The starting design is an 88-residue helical minibinder that rests its first two helices and the loop between them on a largely helical patch of a thiol-disulfide oxidoreductase from Rhodobacterales.

Starting design: SPRRARARREFEAAREDFQDEMVDLPEDGDEPFSFRQLGFLAYMLEFLILNPPEVQDRAIRQLEQSGSPYYRAIGRFLRRAVAIARRQ

Target: MTTRILFNEDCPICNAEICHYQKYAEANDIELYFDQLGKADLSVYGVNKDQAAKRLHVISDGKILHGLPAFRAIWTLMPRYKLLAIVTNIPVIREIATFTYDKILAPILYKSHLRRQAKKAKQT

Folding the sequences together gives this model.
């Protein structure tokens, strides 16, 4: 049984958060596999580059998860963050957290991603 | 309801303006947007729902006067959200 995480390493906020989880998992012998958007076989996750840039994707127990459910799958495996998984799944809190991630954070990160891609294209 | 449909469109516009404002802020500044600001926004939404207008206004005013451009942007968004909600 494996848990795999597809993250956008080109997004500073996403990379910093996921690298933090990677360091925690290594220090506590928690088996997680981290795939970078720019290097991974995206067909394993059932997505293209654009979809992968829009949300975090996780494979857990053979299921592909994205968004806040993907974060909860990671958090439940790490003792330090297990309370966060529980709290963000409580009714009302879950709806507010889901709204905030889906309608505010993820769109900001995706728009910033598009800006970085446009800047890189101009530099080549 | 026509009134509710208009309020939803106004809220969507406010949300999109907030998103664009946040994207325009430097990613590598002293206080880049992060999950901390996301958690704070979620907390503030719940706080405003549970509190009367005078408390809402005081909290929003403090955000609008913050030295942080991220908290100022959050304050502006919450001001618009509250104004829309109060017209219902």
């Amino acid at each position: 049984m494996t848990t795999r995480i597809l993250f956008n390493e080109d997004c500073p906020i996403c990379n910093a958060e996921i690298c933090h989880y990677q360091k925690y998992a290594e220090a506590n012998d928690i088996e997680l596999y981290f795939d970078q958007l720019g290097k991974a076989d995206l067909s394993v996750y059932g997505v293209n580059k654009d979809q992968a840039a829009k949300r975090l994707h996780v494979i857990s127990d053979g299921k592909i998860l994205h968004g806040l459910p993907a974060f909860r799958a990671i958090w439940t495996l790490m003792p330090r963050y297990k309370l966060l998984a529980i709290v963000t799944n409580i009714p009302v809190i879950r709806e507010i957290a889901t709204f905030t991630y889906d309608k505010i954070l993820a769109p900001i990160l995706y728009k910033s991603h598009l800006r970085r891609q446009a800047k890189k294209a101009k530099q080549t | 309801s026509p009134r509710r449909a208009r309020a939803r469109r106004e809220f969507e516009a406010a949300r999109e303006d907030f998103q664009d404002e946040m994207v325009d802020l430097p990613e590598d500044g002293d206080e880049p947007f992060s999950f901390r600001q996301l958690g704070f926004l979620a907390y503030m939404l719940e706080f405003l729902i549970l509190n009367p207008p005078e408390v809402q206004d005081r909290a929003i005013r403090q955000l609008e006067q913050s030295g942080s451009p991220y908290y100022r942007a959050i304050g502006r968004f919450l001001r618009r959200a509250v104004a829309i909600a109060r017209r219902q």

The binder's F11, F18, M22, V23, F33, L38 and L41 cover a hydrophobic surface that includes the target's I13, F99, I104, L105 and I108. Alongside, binder D20, D24 and E27 form salt bridges with target K111, R115 and R116, respectively. All structures and effects on binding described here are computed, not measured in a laboratory.

What does D24->W do to the binder, replacing the first-helix aspartate that pairs with target R115?

Prediction: Binding is weaker than for the starting design, which remains the running best. The mutant cannot be placed reliably, so the missing salt bridge is only a plausible cause.

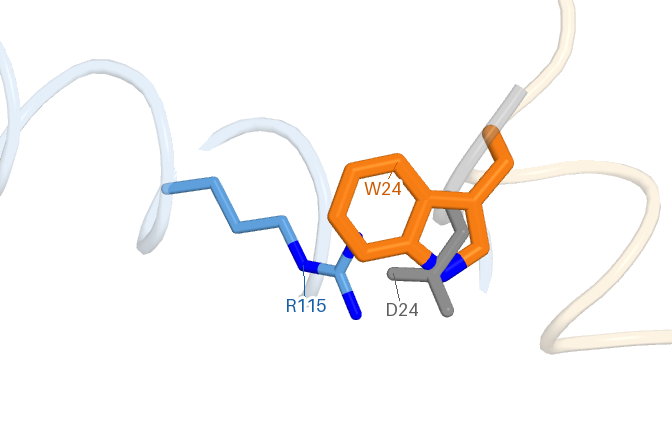
D24->W beside target R115, with the old side chain gray, the new one orange and target residues blue. The close-ups each come from a single predicted structure, whose polar contacts are dashed; some don't hold up in repeat predictions, and the text doesn't count them.

How does F33->D/F35->H fare? In the binder's loop, F33 lies against target I13, L105 and I108, while F35 in the second helix grazes target E17.

Prediction: Affinity falls sharply, and no dependable pose emerges. Losing hydrophobic surface probably hurts, though neither edit can be blamed alone.

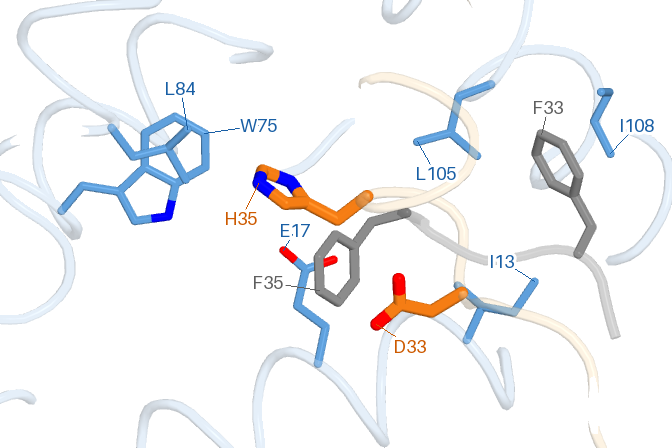
F33->D/F35->H laid onto the earlier pose, near target I13, E17, L105 and I108.

What about V23->E, where the first-helix valine contacts target I108, K111 and R115?

Prediction: Binding is far weaker, and the pose is uncertain. Despite the positive charges nearby, a carboxylate is probably costly to bury against target I108.

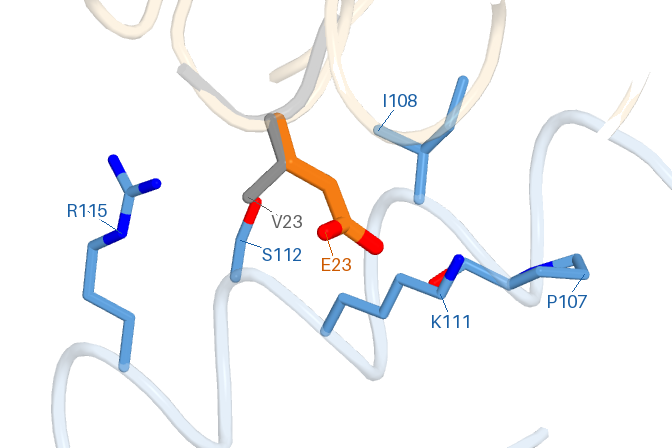
V23->E laid onto the earlier pose, near target I108, K111 and R115.

What follows from S34->L/F77->V? The loop serine brushes target I13, and the fourth-helix phenylalanine just reaches target I104.

Prediction: The pair greatly diminishes binding and leaves no reliable pose. Such faint contacts do not explain the loss, which may reflect a disturbance of the binder's own shape.

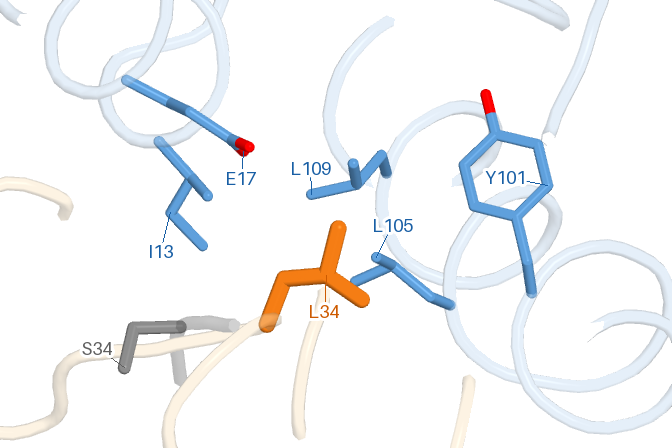
S34->L laid onto the earlier pose, near target I13, E17 and L105.

What happens with E46->L, at a second-helix glutamate that hardly meets target I96?

Prediction: Affinity rises sharply, making this the running best. Binder L46 settles against target I96, and neighboring L45 gains contact with target F99. An uncharged side chain likely suits this greasy surface much better.

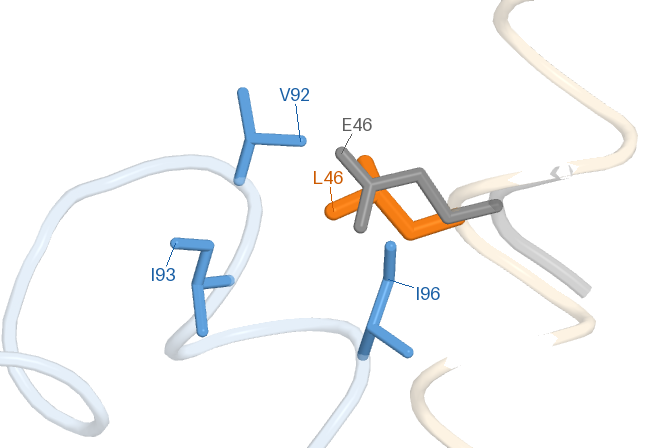
E46->L beside target V92, I93 and I96.

Does P26->I matter, given that this first-helix proline has no consistent target contact?

Prediction: Binding is stronger, and the edit is kept. Binder I26 reaches target I13, binder E27 adds contacts with target S112 and R115, and binder D28 pairs with R115. Both the hydrophobic contact and a backbone freed from proline may contribute.

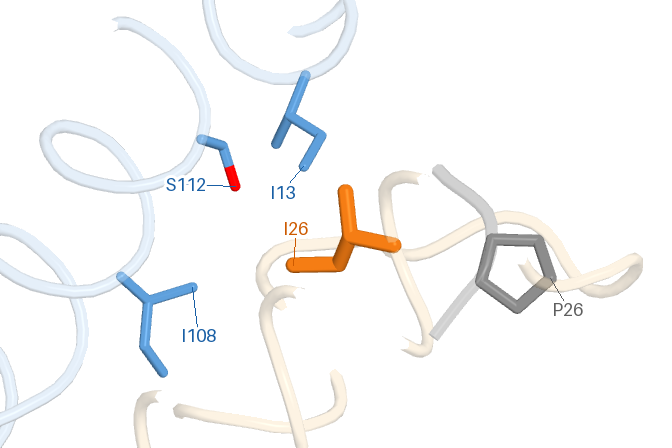
P26->I among target I13, I108 and S112.

What does D20->E change, lengthening the first-helix acid that pairs with target K111?

Prediction: Affinity holds about level, so the running best keeps D20. Glutamate makes the same salt bridge, suggesting that either length serves.

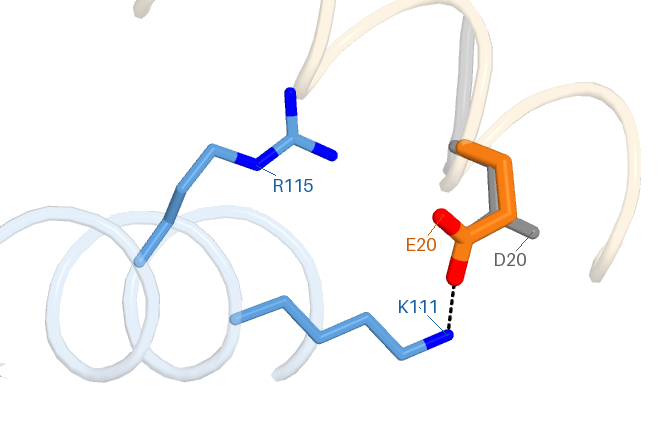
D20->E near target K111 and R115.

How does L46->V compare, shortening the side chain that rests on target I96?

Prediction: Binding is essentially unchanged, and L46 stays. Valine still meets target I96, which appears sufficient even though binder L45 loses touch with target F99.

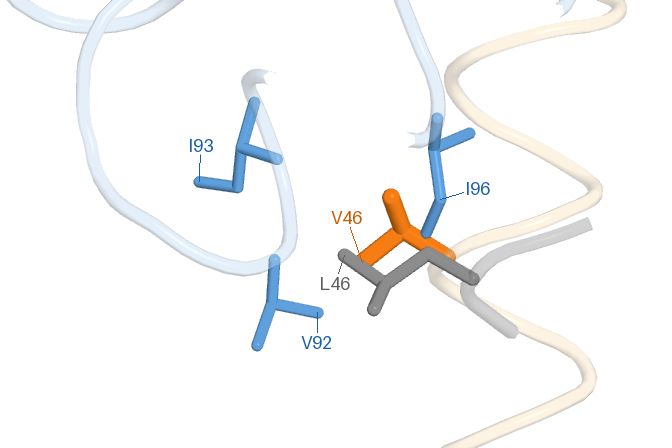
L46->V beside target V92, I93 and I96.

What comes of E27->F, where the first-helix glutamate lies along target S112, R115 and R116 and forms a salt bridge with the last?

Prediction: Affinity scarcely moves, and E27 stays. The ring touches the same residues, perhaps offsetting the loss of that bridge and the one between binder D28 and target R115.

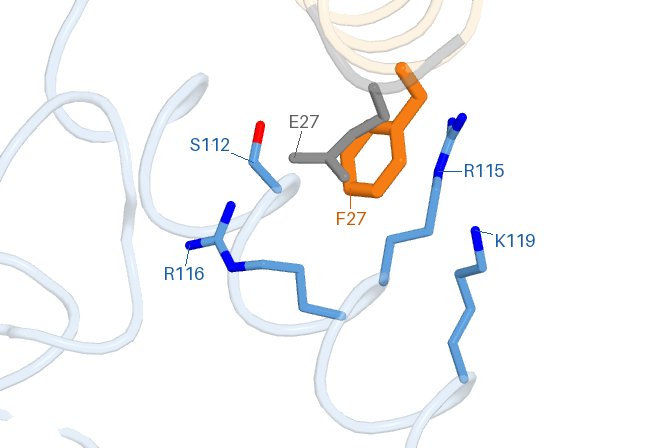
E27->F alongside target S112, R115 and R116.

What is the effect of Q19->E/F77->L? The first-helix glutamine touches target P107 and I108 and hydrogen-bonds to K111 and the backbone of K103, while binder F77 now rests on target I104.

Prediction: Affinity falls, and both edits are dropped. Binder E19 gains a salt bridge to target K111, but both it and binder R15 lack the former hydrogen bonds to the target backbone, and binder L77 has no stable contact. Either edit could be responsible.

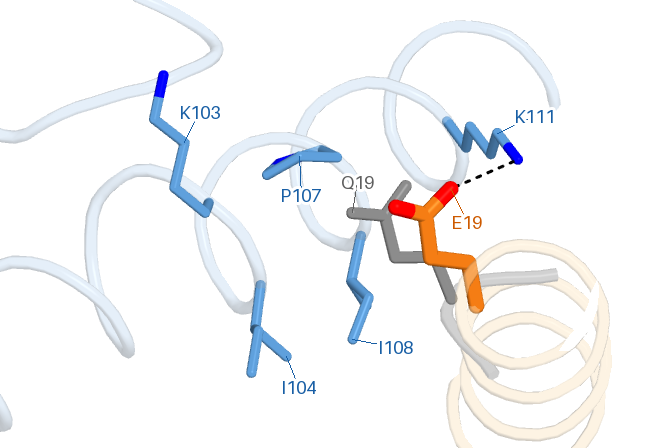
Q19->E near target K103, P107, I108 and K111.

What results from L38->A, trimming a second-helix leucine that contacts target T100, I104 and L105?

Prediction: The edit boosts binding and joins the running best. Alanine retains only the L105 contact, while binder L41 gains one with target T100. A smaller side chain may let the helix seat more comfortably.

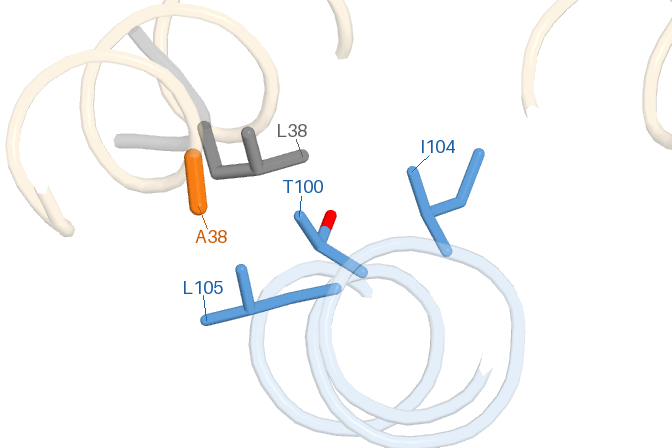
L38->A facing target T100, I104 and L105.

How does A38->R/L46->R fare, placing charges where the binder meets target L105 and I96, respectively?

Prediction: Binding is weaker, so the running best stands. The pose shifts, with binder R38 forming a salt bridge to target E17 and a hydrogen bond to H20. Binder R46 loses target I96, and binder F33 and F35 shed contacts. Lost packing probably outweighs the polar gains, though the edits' shares are unknown.

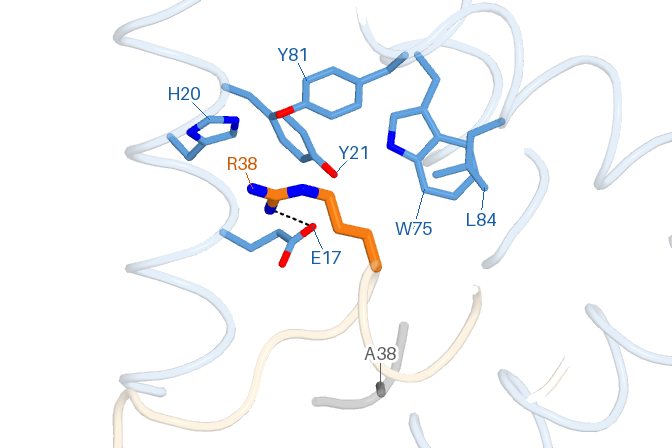
A38->R near target E17, H20 and Y81, with the old binder laid onto the new pose.

What about Q19->I, replacing the amide that hydrogen-bonds to target K103 and K111 and touches I108?

Prediction: Affinity is much the same, and Q19 stays. Isoleucine lies against target P107, I108 and K111, so nonpolar packing can apparently stand in for those hydrogen bonds.

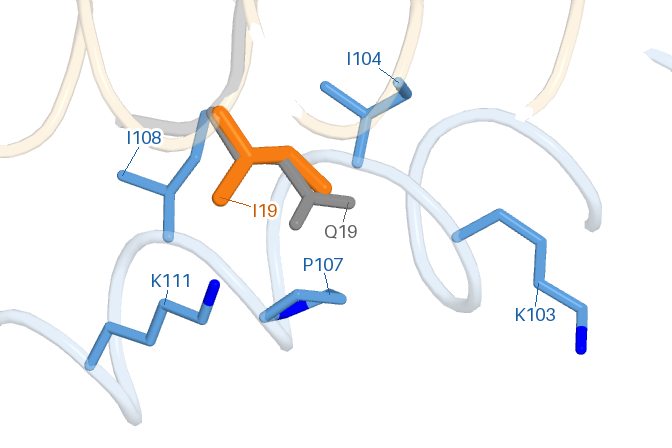
Q19->I near target K103, P107, I108 and K111.

What does R15->L/I74->F bring? The first-helix arginine contacts target K103 and I104 and hydrogen-bonds to the K103 backbone, whereas the fourth-helix isoleucine has no regular target contact.

Prediction: Affinity rises, and both edits are carried forward. Both new residues only skim the target near I104. Binder I49 gains contact with target I96, while binder F33 and L41 lose contacts. These changes neither clearly explain the gain nor single out one edit.

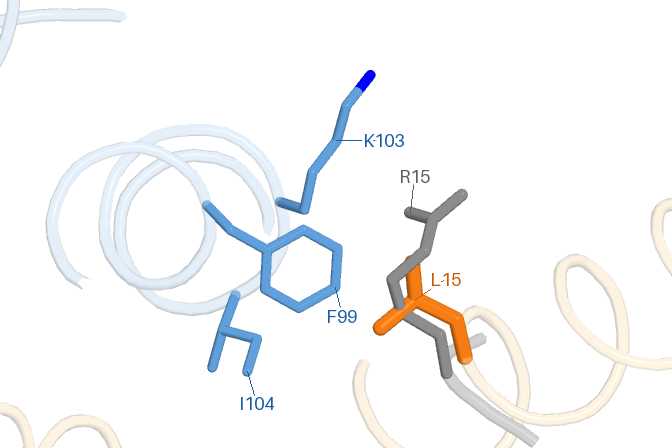
R15->L near target F99, K103 and I104.

Does A38->V make a difference, enlarging the alanine that sits on target L105?

Prediction: Binding is comparable, and A38 remains. Valine keeps the same contact, suggesting room for a small branched side chain where leucine was less favorable.

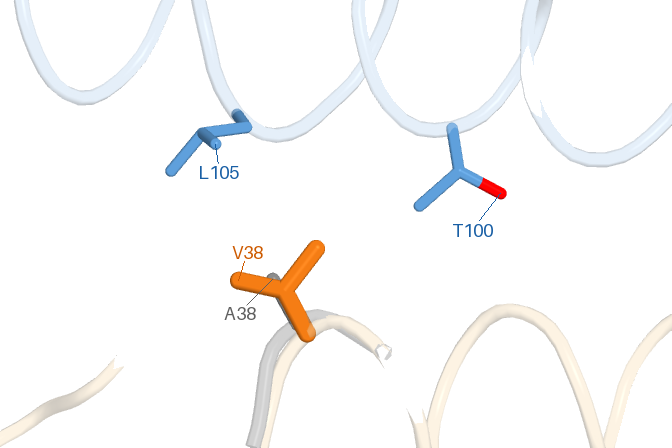
A38->V facing target T100 and L105.

How does D24->W fare in the present running best, where the aspartate still pairs with target R115?

Prediction: This time affinity is about unchanged, and D24 stays. Tryptophan merely grazes target R115, while binder D28 gains a salt bridge to target K119. Contacts acquired since the start may make the original bridge dispensable.

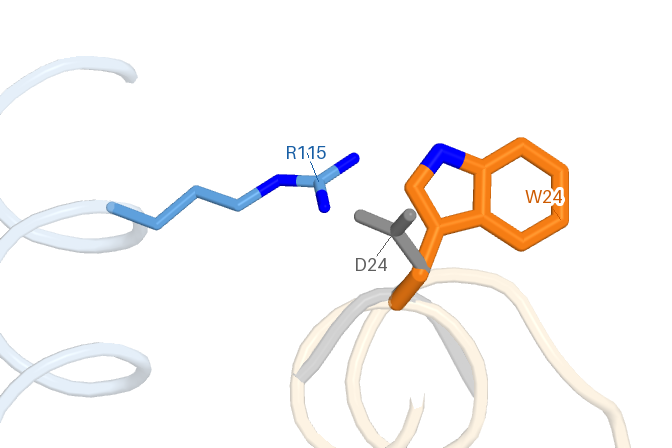
D24->W beside target R115.

What happens with F35->R, now that this second-helix ring nestles among target I13, E17, F71, L105 and L109?

Prediction: The edit diminishes binding and is discarded. Arginine forms a salt bridge with target E17 but gives up the other contacts, so charge pairing seems a poor substitute for filling this hydrophobic pocket.

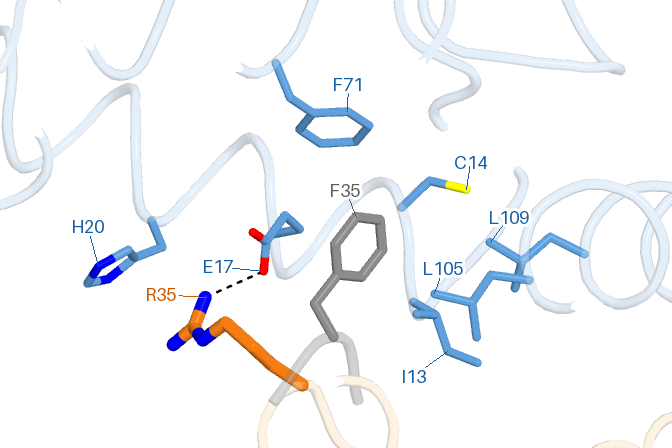
F35->R among target I13, E17, F71, L105 and L109.

What follows from F11->Q, where the first-helix ring leans on target F99?

Prediction: Binding hardly changes, and F11 stays. Glutamine makes no lasting target contact, which suggests that the aromatic pairing contributes little.

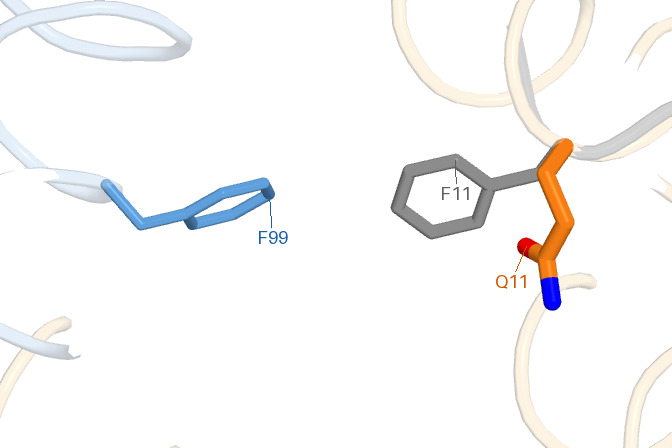
F11->Q beside target F99.

How does L46->F compare, putting a ring where leucine meets target I96?

Prediction: Affinity remains similar, and L46 is retained. Phenylalanine spreads across target V92, I93 and I96, so hydrophobic character seems to matter more here than size.

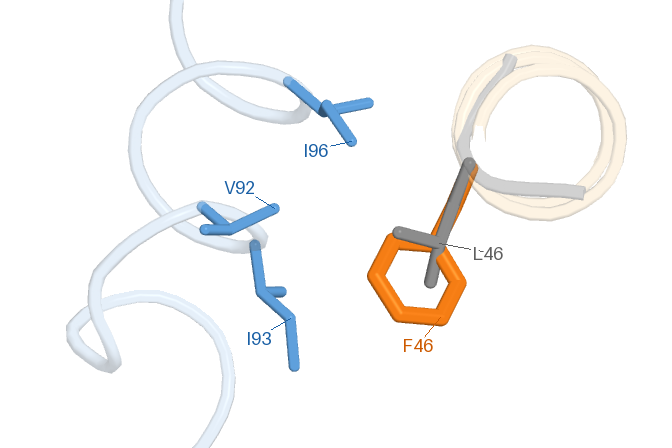
L46->F beside target V92, I93 and I96.

The best design overall carries R15->L/P26->I/L38->A/E46->L/I74->F. Its predicted binding is far stronger than that of the starting design, and its interface is modelled with confidence.

Final design: SPRRARARREFEAALEDFQDEMVDLIEDGDEPFSFRQAGFLAYMLLFLILNPPEVQDRAIRQLEQSGSPYYRAFGRFLRRAVAIARRQ

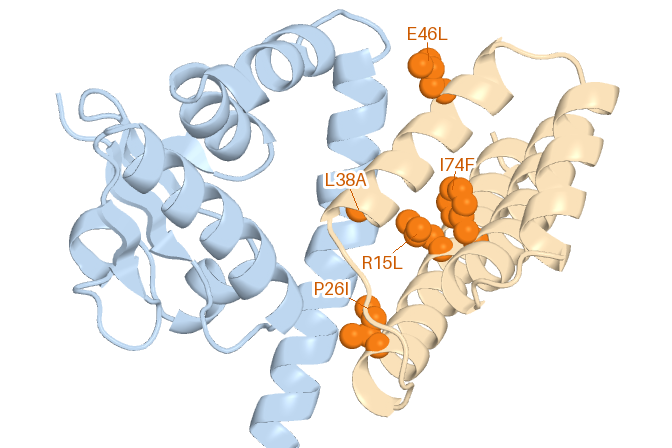
The final complex, with the target pale blue, the binder pale orange and side chains that differ from the start as orange spheres.

For this target, the predictions favor a broad hydrophobic face bordered by acidic residues. Binder position 46 needs a nonpolar side chain against target I96, with leucine, valine and phenylalanine serving about equally. Isoleucine is favored at binder position 26 against target I13, phenylalanine at 35 in the pocket by target F71 and L109, and alanine or valine at 38 over target L105. Binder F18, M22 and V23 cover target I104 and I108, and binder L15 and F74 are favored as a pair. At the border, binder D20, D24, E27 and D28 meet target K111, R115 and R116, although individual bridges appear expendable in the improved designs.

The predictions argue against glutamate at binder positions 23 and 46 and arginine at 35, and against the paired edits F33->D/F35->H, S34->L/F77->V, Q19->E/F77->L and A38->R/L46->R. Above all, they disfavor giving up hydrophobic packing for a charge, even when that charge finds a salt bridge.